# Fitting an antibody to the helical face of the BAZ1A bromodomain

The surface this antibody covers on the BAZ1A bromodomain (UniProt Q9NRL2) is mostly helical. An acidic stretch lies beside a helix bearing polar and nonpolar side chains, and nearby loops add positive charges.

Target sequence: GGVHELSAFEQLVVELVRHDDSWPFLKLVSKIQVPDYYDIIKKPIALNIIREKVNKCEYKLASEFIDDIELMFSNCFEYNPRNTSEAKAGTRLQAFFHIQAQKL

Starting antibody Fv: VH: QVQLQESGPGLVKPSQTLSLTCTVSGGSIDSGYSWHWIRQHPGKGLEWIGSIYYSGRTDYNPSLKSLVTISADTSKNQFSLKLSSVTAADTAVYYCARGPYTSDHYYMDVWGQGTTVTVSS VL: DIQMTQSPSSVSASVGDRVTITCKASQSISSYVAWYQQKPGKAPEPLIYWASYLYSGVPSRFSGSGSGTDFTLTISSLQPEDFATYYCQQANSFPLTFGQGTKLEIK

All structures and binding effects described here are predicted by computation, not measured. Heavy- and light-chain residues carry the prefixes H: and L:, and target residues have none. Numbering runs sequentially along each chain, without an antibody scheme.

Initially, H:Asp30 and H:Arg57 form salt bridges with Lys43 and Glu78, while H:Tyr33, H:Tyr54 and H:Tyr101 lie along the acidic stretch. The light chain covers Ala95, His98, Ile99 and Gln102. Each variant is built from and compared with the parent, the best design so far.

## H:S103G/H:H105R/L:W50S

Per the model, binding probably moves downward after H:S103G/H:H105R/L:W50S. In CDR-H3, glycine gives up the hydrogen bonds of H:Ser103 to Arg82 and Thr91 and most of its packing against Phe77. H:Arg105 bonds to Thr91 but brings a like charge near Arg82, and CDR-L2 loses contact with Ala95. Any of these could contribute.

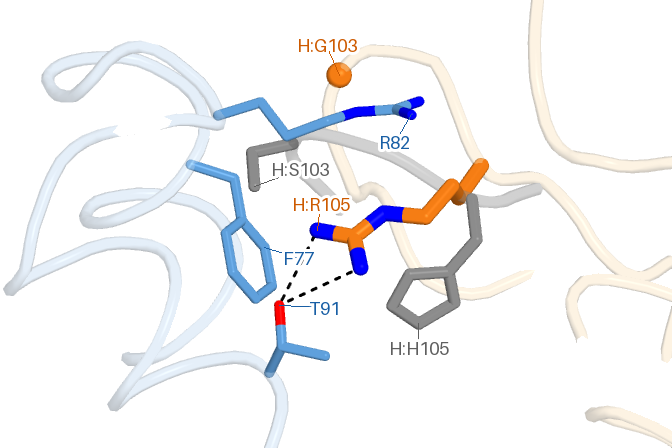
H:S103G and H:H105R near Phe77, Arg82 and Thr91, with the parent overlaid on the new pose, old side chains gray, new ones orange and target residues blue. Here and below, any dashes link polar atoms that lie close in one sampled model; the discussion ignores those that don't recur across predictions.

## H:H105Q/L:W50S

H:H105Q/L:W50S seems not to matter for predicted binding, so the parent stays. H:His105 only grazes Thr91 and Gln94, L:Trp50 rests against Ala95, and neither replacement keeps a steady contact. The tryptophan looks dispensable despite its size.

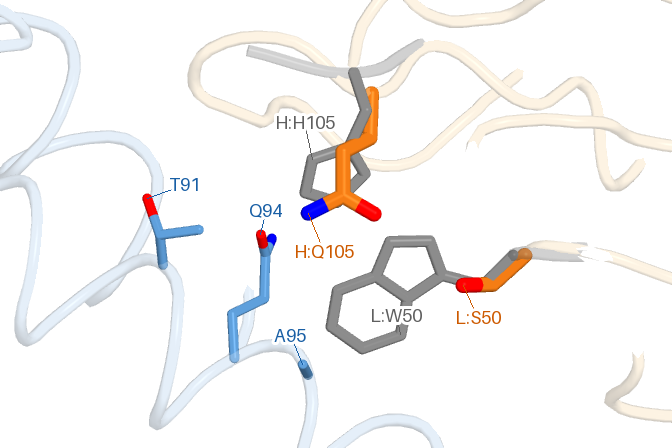
H:H105Q and L:W50S beside Thr91, Gln94 and Ala95.

## L:L54Y

The L:L54Y variant is predicted to gain affinity and becomes the parent. This CDR-L2 position hydrogen-bonds to Gln102 through the backbone with either side chain, while the framework residue L:Tyr49 loses its own bond to Gln102. The contacts do not explain the gain.

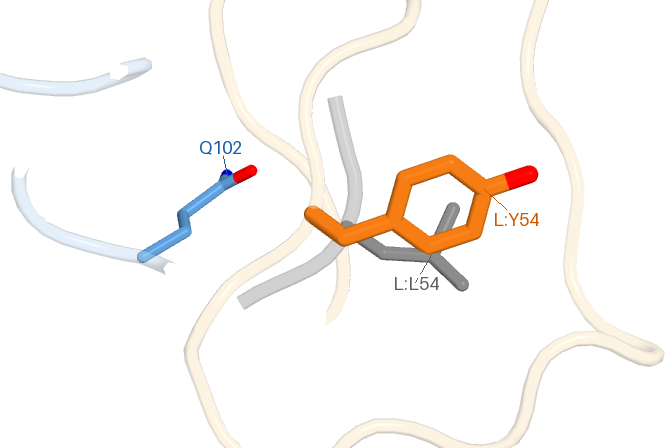
L:L54Y next to Gln102.

## H:S31D/H:G32M/H:T102D

The H:S31D/H:G32M/H:T102D substitutions sharply reduce computed affinity. In the parent's CDR-H1, H:Ser31 skims Lys43 and Asp67 and H:Gly32 makes a backbone bond to Ser74, while H:Thr102 in CDR-H3 brushes Phe77 and Gln94. The variant cannot be placed reliably, so crowding by methionine and repulsion from the acidic surface are only guesses.

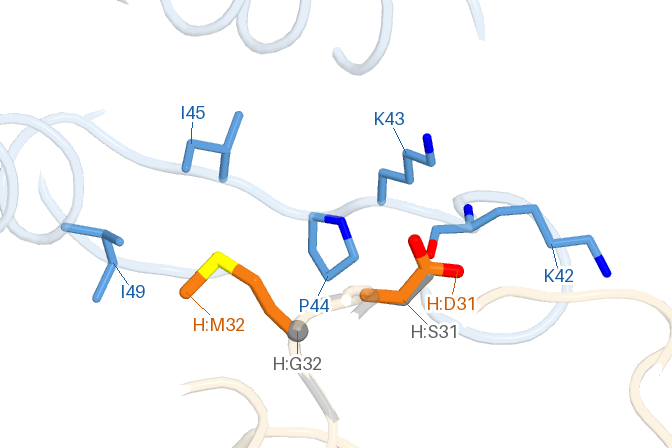
H:G32M and H:S31D with Lys42, Lys43 and Ile45, the parent overlaid on the new pose.

## H:S31I/H:Y101R/L:Y53D

Once H:S31I/H:Y101R/L:Y53D is made, the antibody is expected to grip far more loosely. Besides the lightly engaged H:Ser31, two rings go: H:Tyr101, which lies against Ser74, Phe77 and Glu78, and L:Tyr53, which covers Ile99. Charged residues may replace that packing poorly, but no dependable pose emerges to show it.

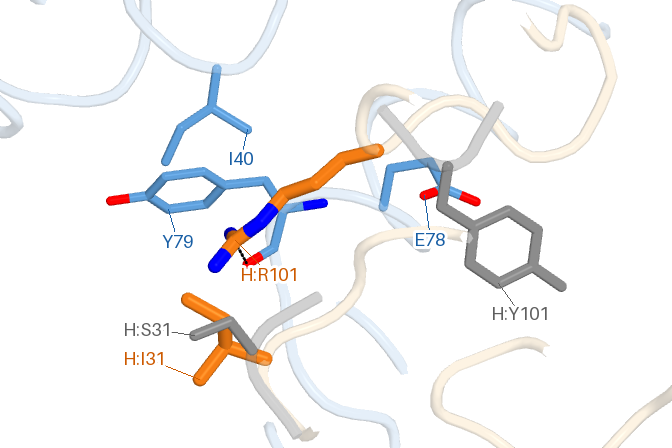
H:Y101R and H:S31I with Ile40, Glu78 and Tyr79, the parent overlaid on the new pose.

## H:H105Y/L:W50S/L:Y54L

Modelled binding falls steeply after H:H105Y/L:W50S/L:Y54L. Where histidine grazes Thr91, H:Tyr105 also brushes Gln94, Ala95 and His98 without settling against any. L:Ser50 gives up packing against Thr91 and Ala95, while L:Leu54 keeps the backbone bond. Elsewhere, H:Tyr54 stops packing against Glu78, and H:Tyr101 against Phe77, perhaps because the new ring disturbs the fit.

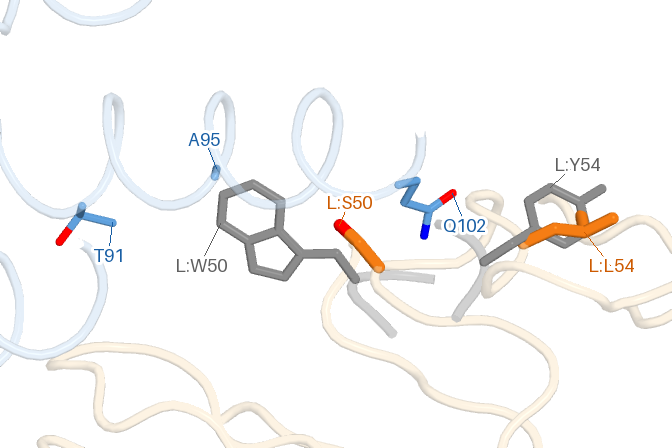
L:Y54L and L:W50S with Thr91, Ala95 and Gln102.

## L:Y32W/L:W50S/L:Y54L

L:Y32W/L:W50S/L:Y54L appears to leave predicted binding about level, and is not kept. Neither ring at L:32 in CDR-L1 engages the target. The L:Trp50 packing disappears again, and L:Tyr49 regains its bond to Gln102. Since L:W50S/L:Y54L is tolerated here, H:Tyr105 is the likely culprit in the previous variant.

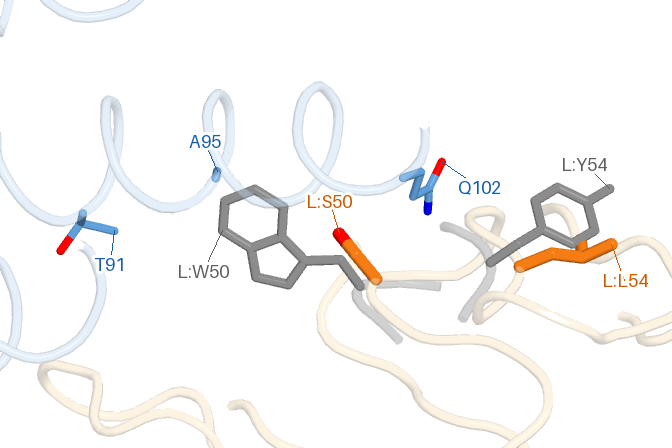
L:Y54L and L:W50S beside Thr91, Ala95 and Gln102.

## H:R98K/H:S103A/L:W50S/L:Y54L

The H:R98K/H:S103A/L:W50S/L:Y54L variant is predicted to gain a little affinity. In CDR-H3, H:Lys98 drops arginine's faint contact with Asp67, and H:Ala103 stays against Phe77 without serine's bond to Thr91. L:Trp50's packing goes, and L:Tyr49 again bonds to Gln102. A methyl group plausibly suits the phenyl ring, though no mutation is isolated. All four carry forward, restoring the original L:Leu54.

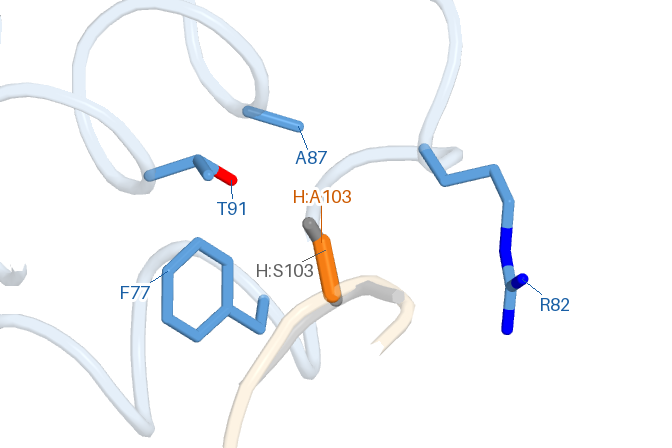
H:S103A among Phe77, Arg82, Ala87 and Thr91.

## H:S31Y/H:D59E/H:A103S

Together, H:S31Y/H:D59E/H:A103S greatly reduces modelled affinity. Where serine only skims Asp67, H:Tyr31 lies against Lys43, Asp67 and Leu71 and bonds to Asp68. Position H:59 in CDR-H2 remains out of contact. However, the antibody shifts: H:Ser103 scarcely reaches Phe77, H:Tyr33 loses its Asp67 bond and Glu70 packing, and H:Pro100 leaves His98. New local contacts can accompany a poorer overall fit.

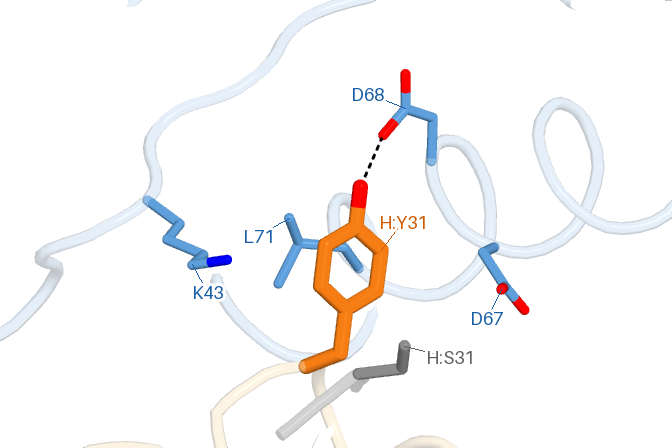
H:S31Y with Lys43, Asp67, Asp68 and Leu71.

## H:K98R/H:T102Y/H:A103S

With H:K98R/H:T102Y/H:A103S in place, the predicted grip is much looser. H:Arg98 grazes Asp67, and H:Ser103 still meets Phe77. H:Tyr102 trades threonine's light touches for packing against Gln94 and His98 and a hydrogen bond to His98. These apparently favorable contacts leave the loss unexplained.

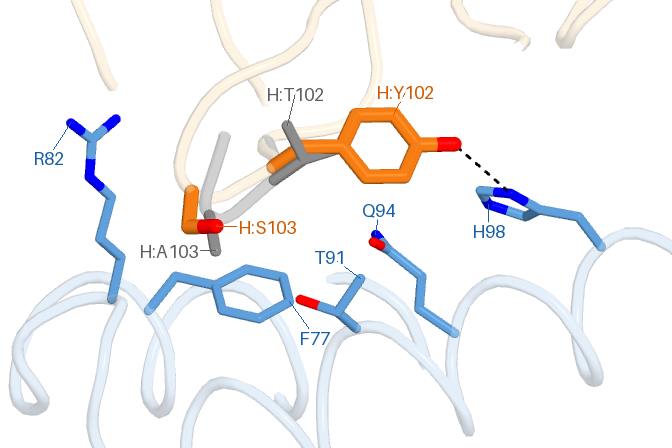
H:A103S and H:T102Y near Phe77, Thr91, Gln94 and His98.

## H:S34G/H:K98R/H:A103S

In the model, binding slips slightly after H:S34G/H:K98R/H:A103S. Neither residue at H:34 in CDR-H1 holds the target, and H:Arg98 again grazes Asp67. H:Ser103 keeps Phe77 and adds a backbone bond to Arg82, but H:Asp104 stops packing against that arginine. The milder loss suggests that H:Tyr102 accounts for much of the previous one.

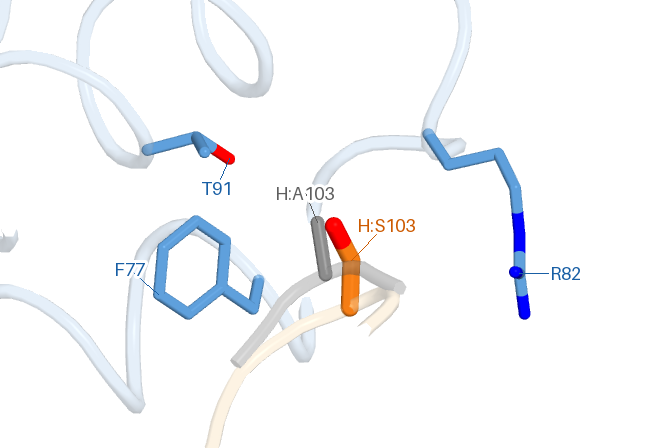
H:A103S with Phe77, Arg82 and Thr91.

## H:S31Y/H:D59E

H:S31Y/H:D59E seems to make little difference to computed binding, and the parent stands. H:Tyr31 again meets Lys43, Asp67, Asp68 and Leu71, perhaps offset by lost contacts at H:Gly32, H:Asp104 and L:Tyr49. H:Glu59 finds no partner. This variant differs from H:S31Y/H:D59E/H:A103S only in keeping H:Ala103, so the model strongly prefers alanine to serine in this background.

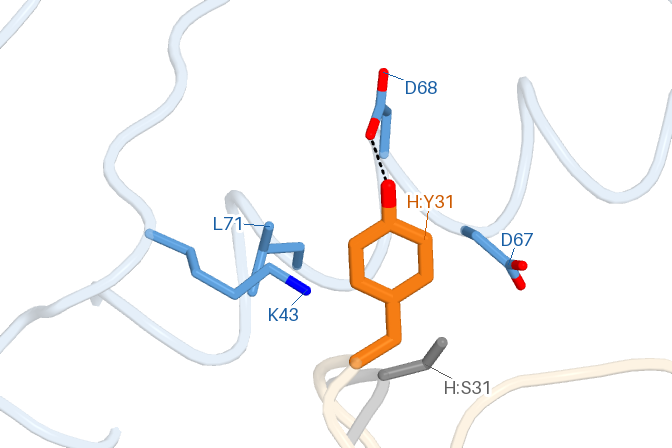
H:S31Y beside Lys43, Asp67, Asp68 and Leu71.

## H:S31Y/H:S34T

The H:S31Y/H:S34T variant is expected to gain affinity, and both mutations carry forward. H:Tyr31 offers Asp67 and Leu71 a broad surface that serine lacks, and H:Tyr101 gains packing against Glu78, although H:Gly32 loses its bond to Ser74. H:Thr34 makes no steady contact. Since the same tyrosine brings no gain alongside H:D59E, threonine may help by shaping the loop.

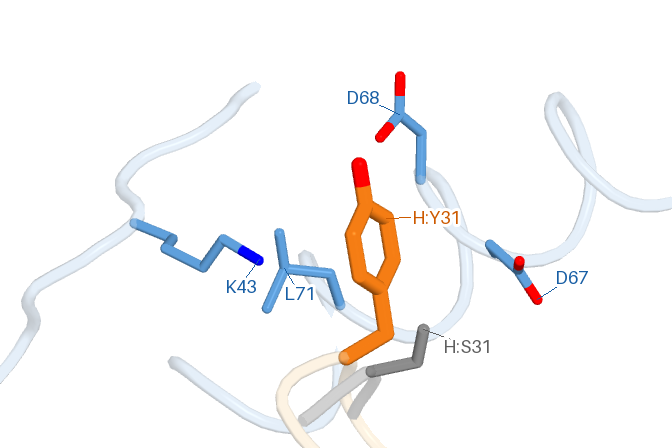
H:S31Y near Lys43, Asp67, Asp68 and Leu71.

## H:Y31H/H:A103S

The H:Y31H/H:A103S pair severely reduces predicted affinity. It puts a smaller, more polar ring where tyrosine covers Asp67 and Leu71, and a hydroxyl where alanine meets Phe77. Both could weaken nonpolar packing, but the pose is too uncertain to confirm this.

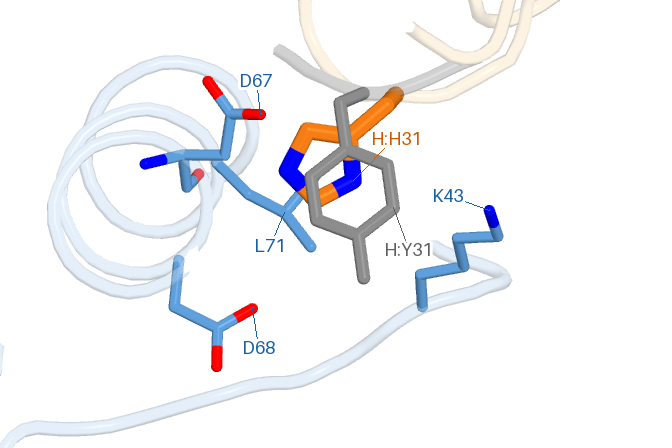
H:Y31H with Lys43, Asp67, Asp68 and Leu71.

## H:K98R/H:A103S/L:V33L

Once H:K98R/H:A103S/L:V33L is made, the modelled grip probably loosens. H:Arg98 brushes Asp67, H:Ser103 keeps Phe77 and bonds to Thr91, and L:33 in CDR-L1 stays off the target. CDR-H1 even gains contacts with Lys43, Asp68 and Ser74, so the interface offers no clear reason for a decline.

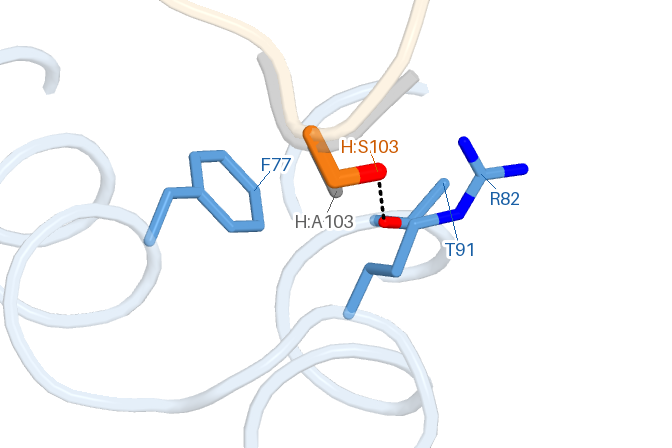
H:A103S beside Phe77, Arg82 and Thr91.

## H:G27H/H:A103T

Per the model, binding drops a long way after H:G27H/H:A103T. In CDR-H1, H:His27 reaches Asp67 with packing and a hydrogen bond that glycine lacks, and H:Thr103 meets Phe77 as alanine does. But the antibody shifts, again costing H:Tyr33 its Asp67 bond and Glu70 packing, and H:Pro100 its hold on His98. Those losses may outweigh the additions.

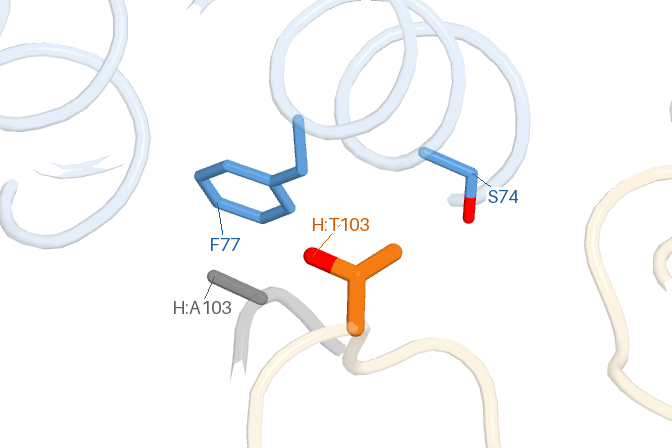
H:A103T with Ser74 and Phe77, the parent overlaid on the new pose.

## H:G27H/H:A103T/H:H105N

H:G27H/H:A103T/H:H105N helps predicted binding and gives the new parent. H:His27 again bonds to Asp67. H:Thr103, with both a methyl and a hydroxyl, now packs against Phe77 and Arg82, bonds to Thr91 and makes a backbone bond to Arg82. Its neighbor H:Thr102 gains a bond to Gln94.

Only H:H105N separates this variant from the previous one, so it accounts for the reversal. Yet asparagine makes no steady contact, whereas histidine grazes Thr91. The smaller residue may give CDR-H3 room to settle.

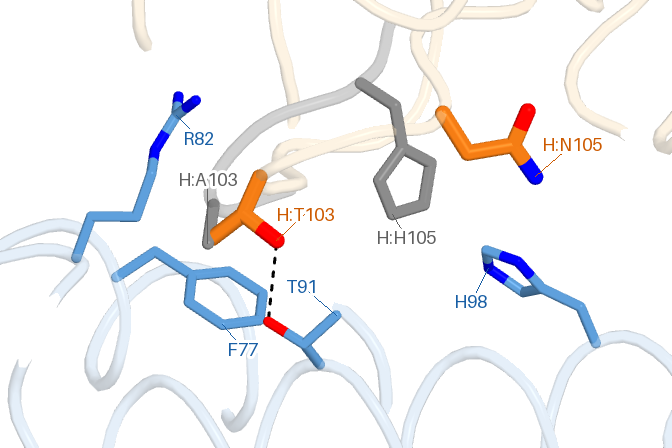
H:A103T and H:H105N among Phe77, Arg82, Thr91 and His98.

## H:H27R/H:Y31I

The H:H27R/H:Y31I variant is predicted to lose a great deal of affinity. It replaces the histidine bonded to Asp67 and the tyrosine that now covers Lys43 and Leu71 and bonds to Asp68. Isoleucine's side chain cannot make that bond, and arginine may fit poorly despite its complementary charge. No trustworthy pose is available to check either idea.

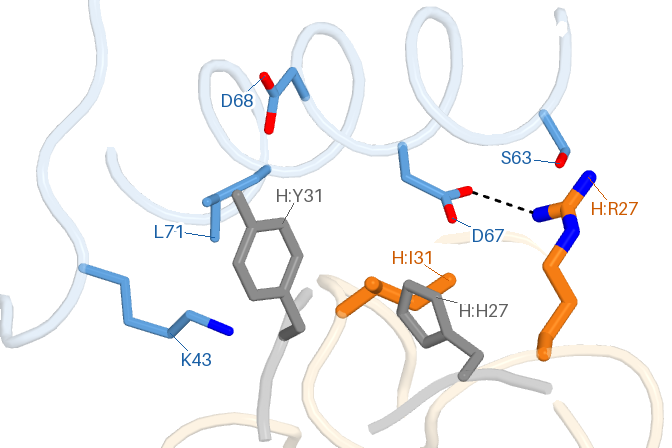
H:Y31I and H:H27R with Lys43, Ser63, Asp67, Asp68 and Leu71.

## The resulting design

The best design combines H:G27H/H:S31Y/H:S34T/H:R98K/H:S103T/H:H105N with L:W50S. It is predicted to bind far better than the starting antibody, and its interface is modelled with confidence.

Final sequences: VH: QVQLQESGPGLVKPSQTLSLTCTVSGHSIDYGYTWHWIRQHPGKGLEWIGSIYYSGRTDYNPSLKSLVTISADTSKNQFSLKLSSVTAADTAVYYCAKGPYTTDNYYMDVWGQGTTVTVSS VL: DIQMTQSPSSVSASVGDRVTITCKASQSISSYVAWYQQKPGKAPEPLIYSASYLYSGVPSRFSGSGSGTDFTLTISSLQPEDFATYYCQQANSFPLTFGQGTKLEIK

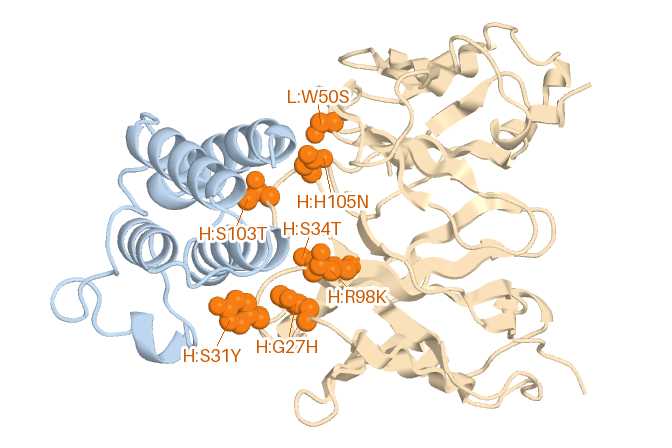
The final complex, with the target pale blue, the antibody pale orange and side chains that differ from the start as orange spheres.

## What this target wants from a binder

Along the acidic stretch, the predictions favor rings that both pack and hydrogen-bond: histidine at H:27 and tyrosines at H:31, H:33, H:54 and H:101. The salt bridges from H:Asp30 to Lys43 and H:Arg57 to Glu78 persist, though neither is tested by mutation. On the other helix, H:Pro100, H:Tyr107 and L:Tyr49 hold His98, L:Tyr53 covers Ile99, and L:Leu54 makes a backbone bond to Gln102. L:50 can be small.

Near Phe77 and Thr91, the predictions favor compact CDR-H3 residues: threonine at H:102, and at H:103 either alanine or threonine, the latter paired with H:Asn105. They lean against tyrosine at H:102, tyrosine or arginine at H:105, glycine or serine at H:103, and replacing interface tyrosines, although most of this evidence comes from combined mutations. Above all, they disfavor extra contacts that come with a shift of H:Tyr33 and H:Pro100 away from their partners.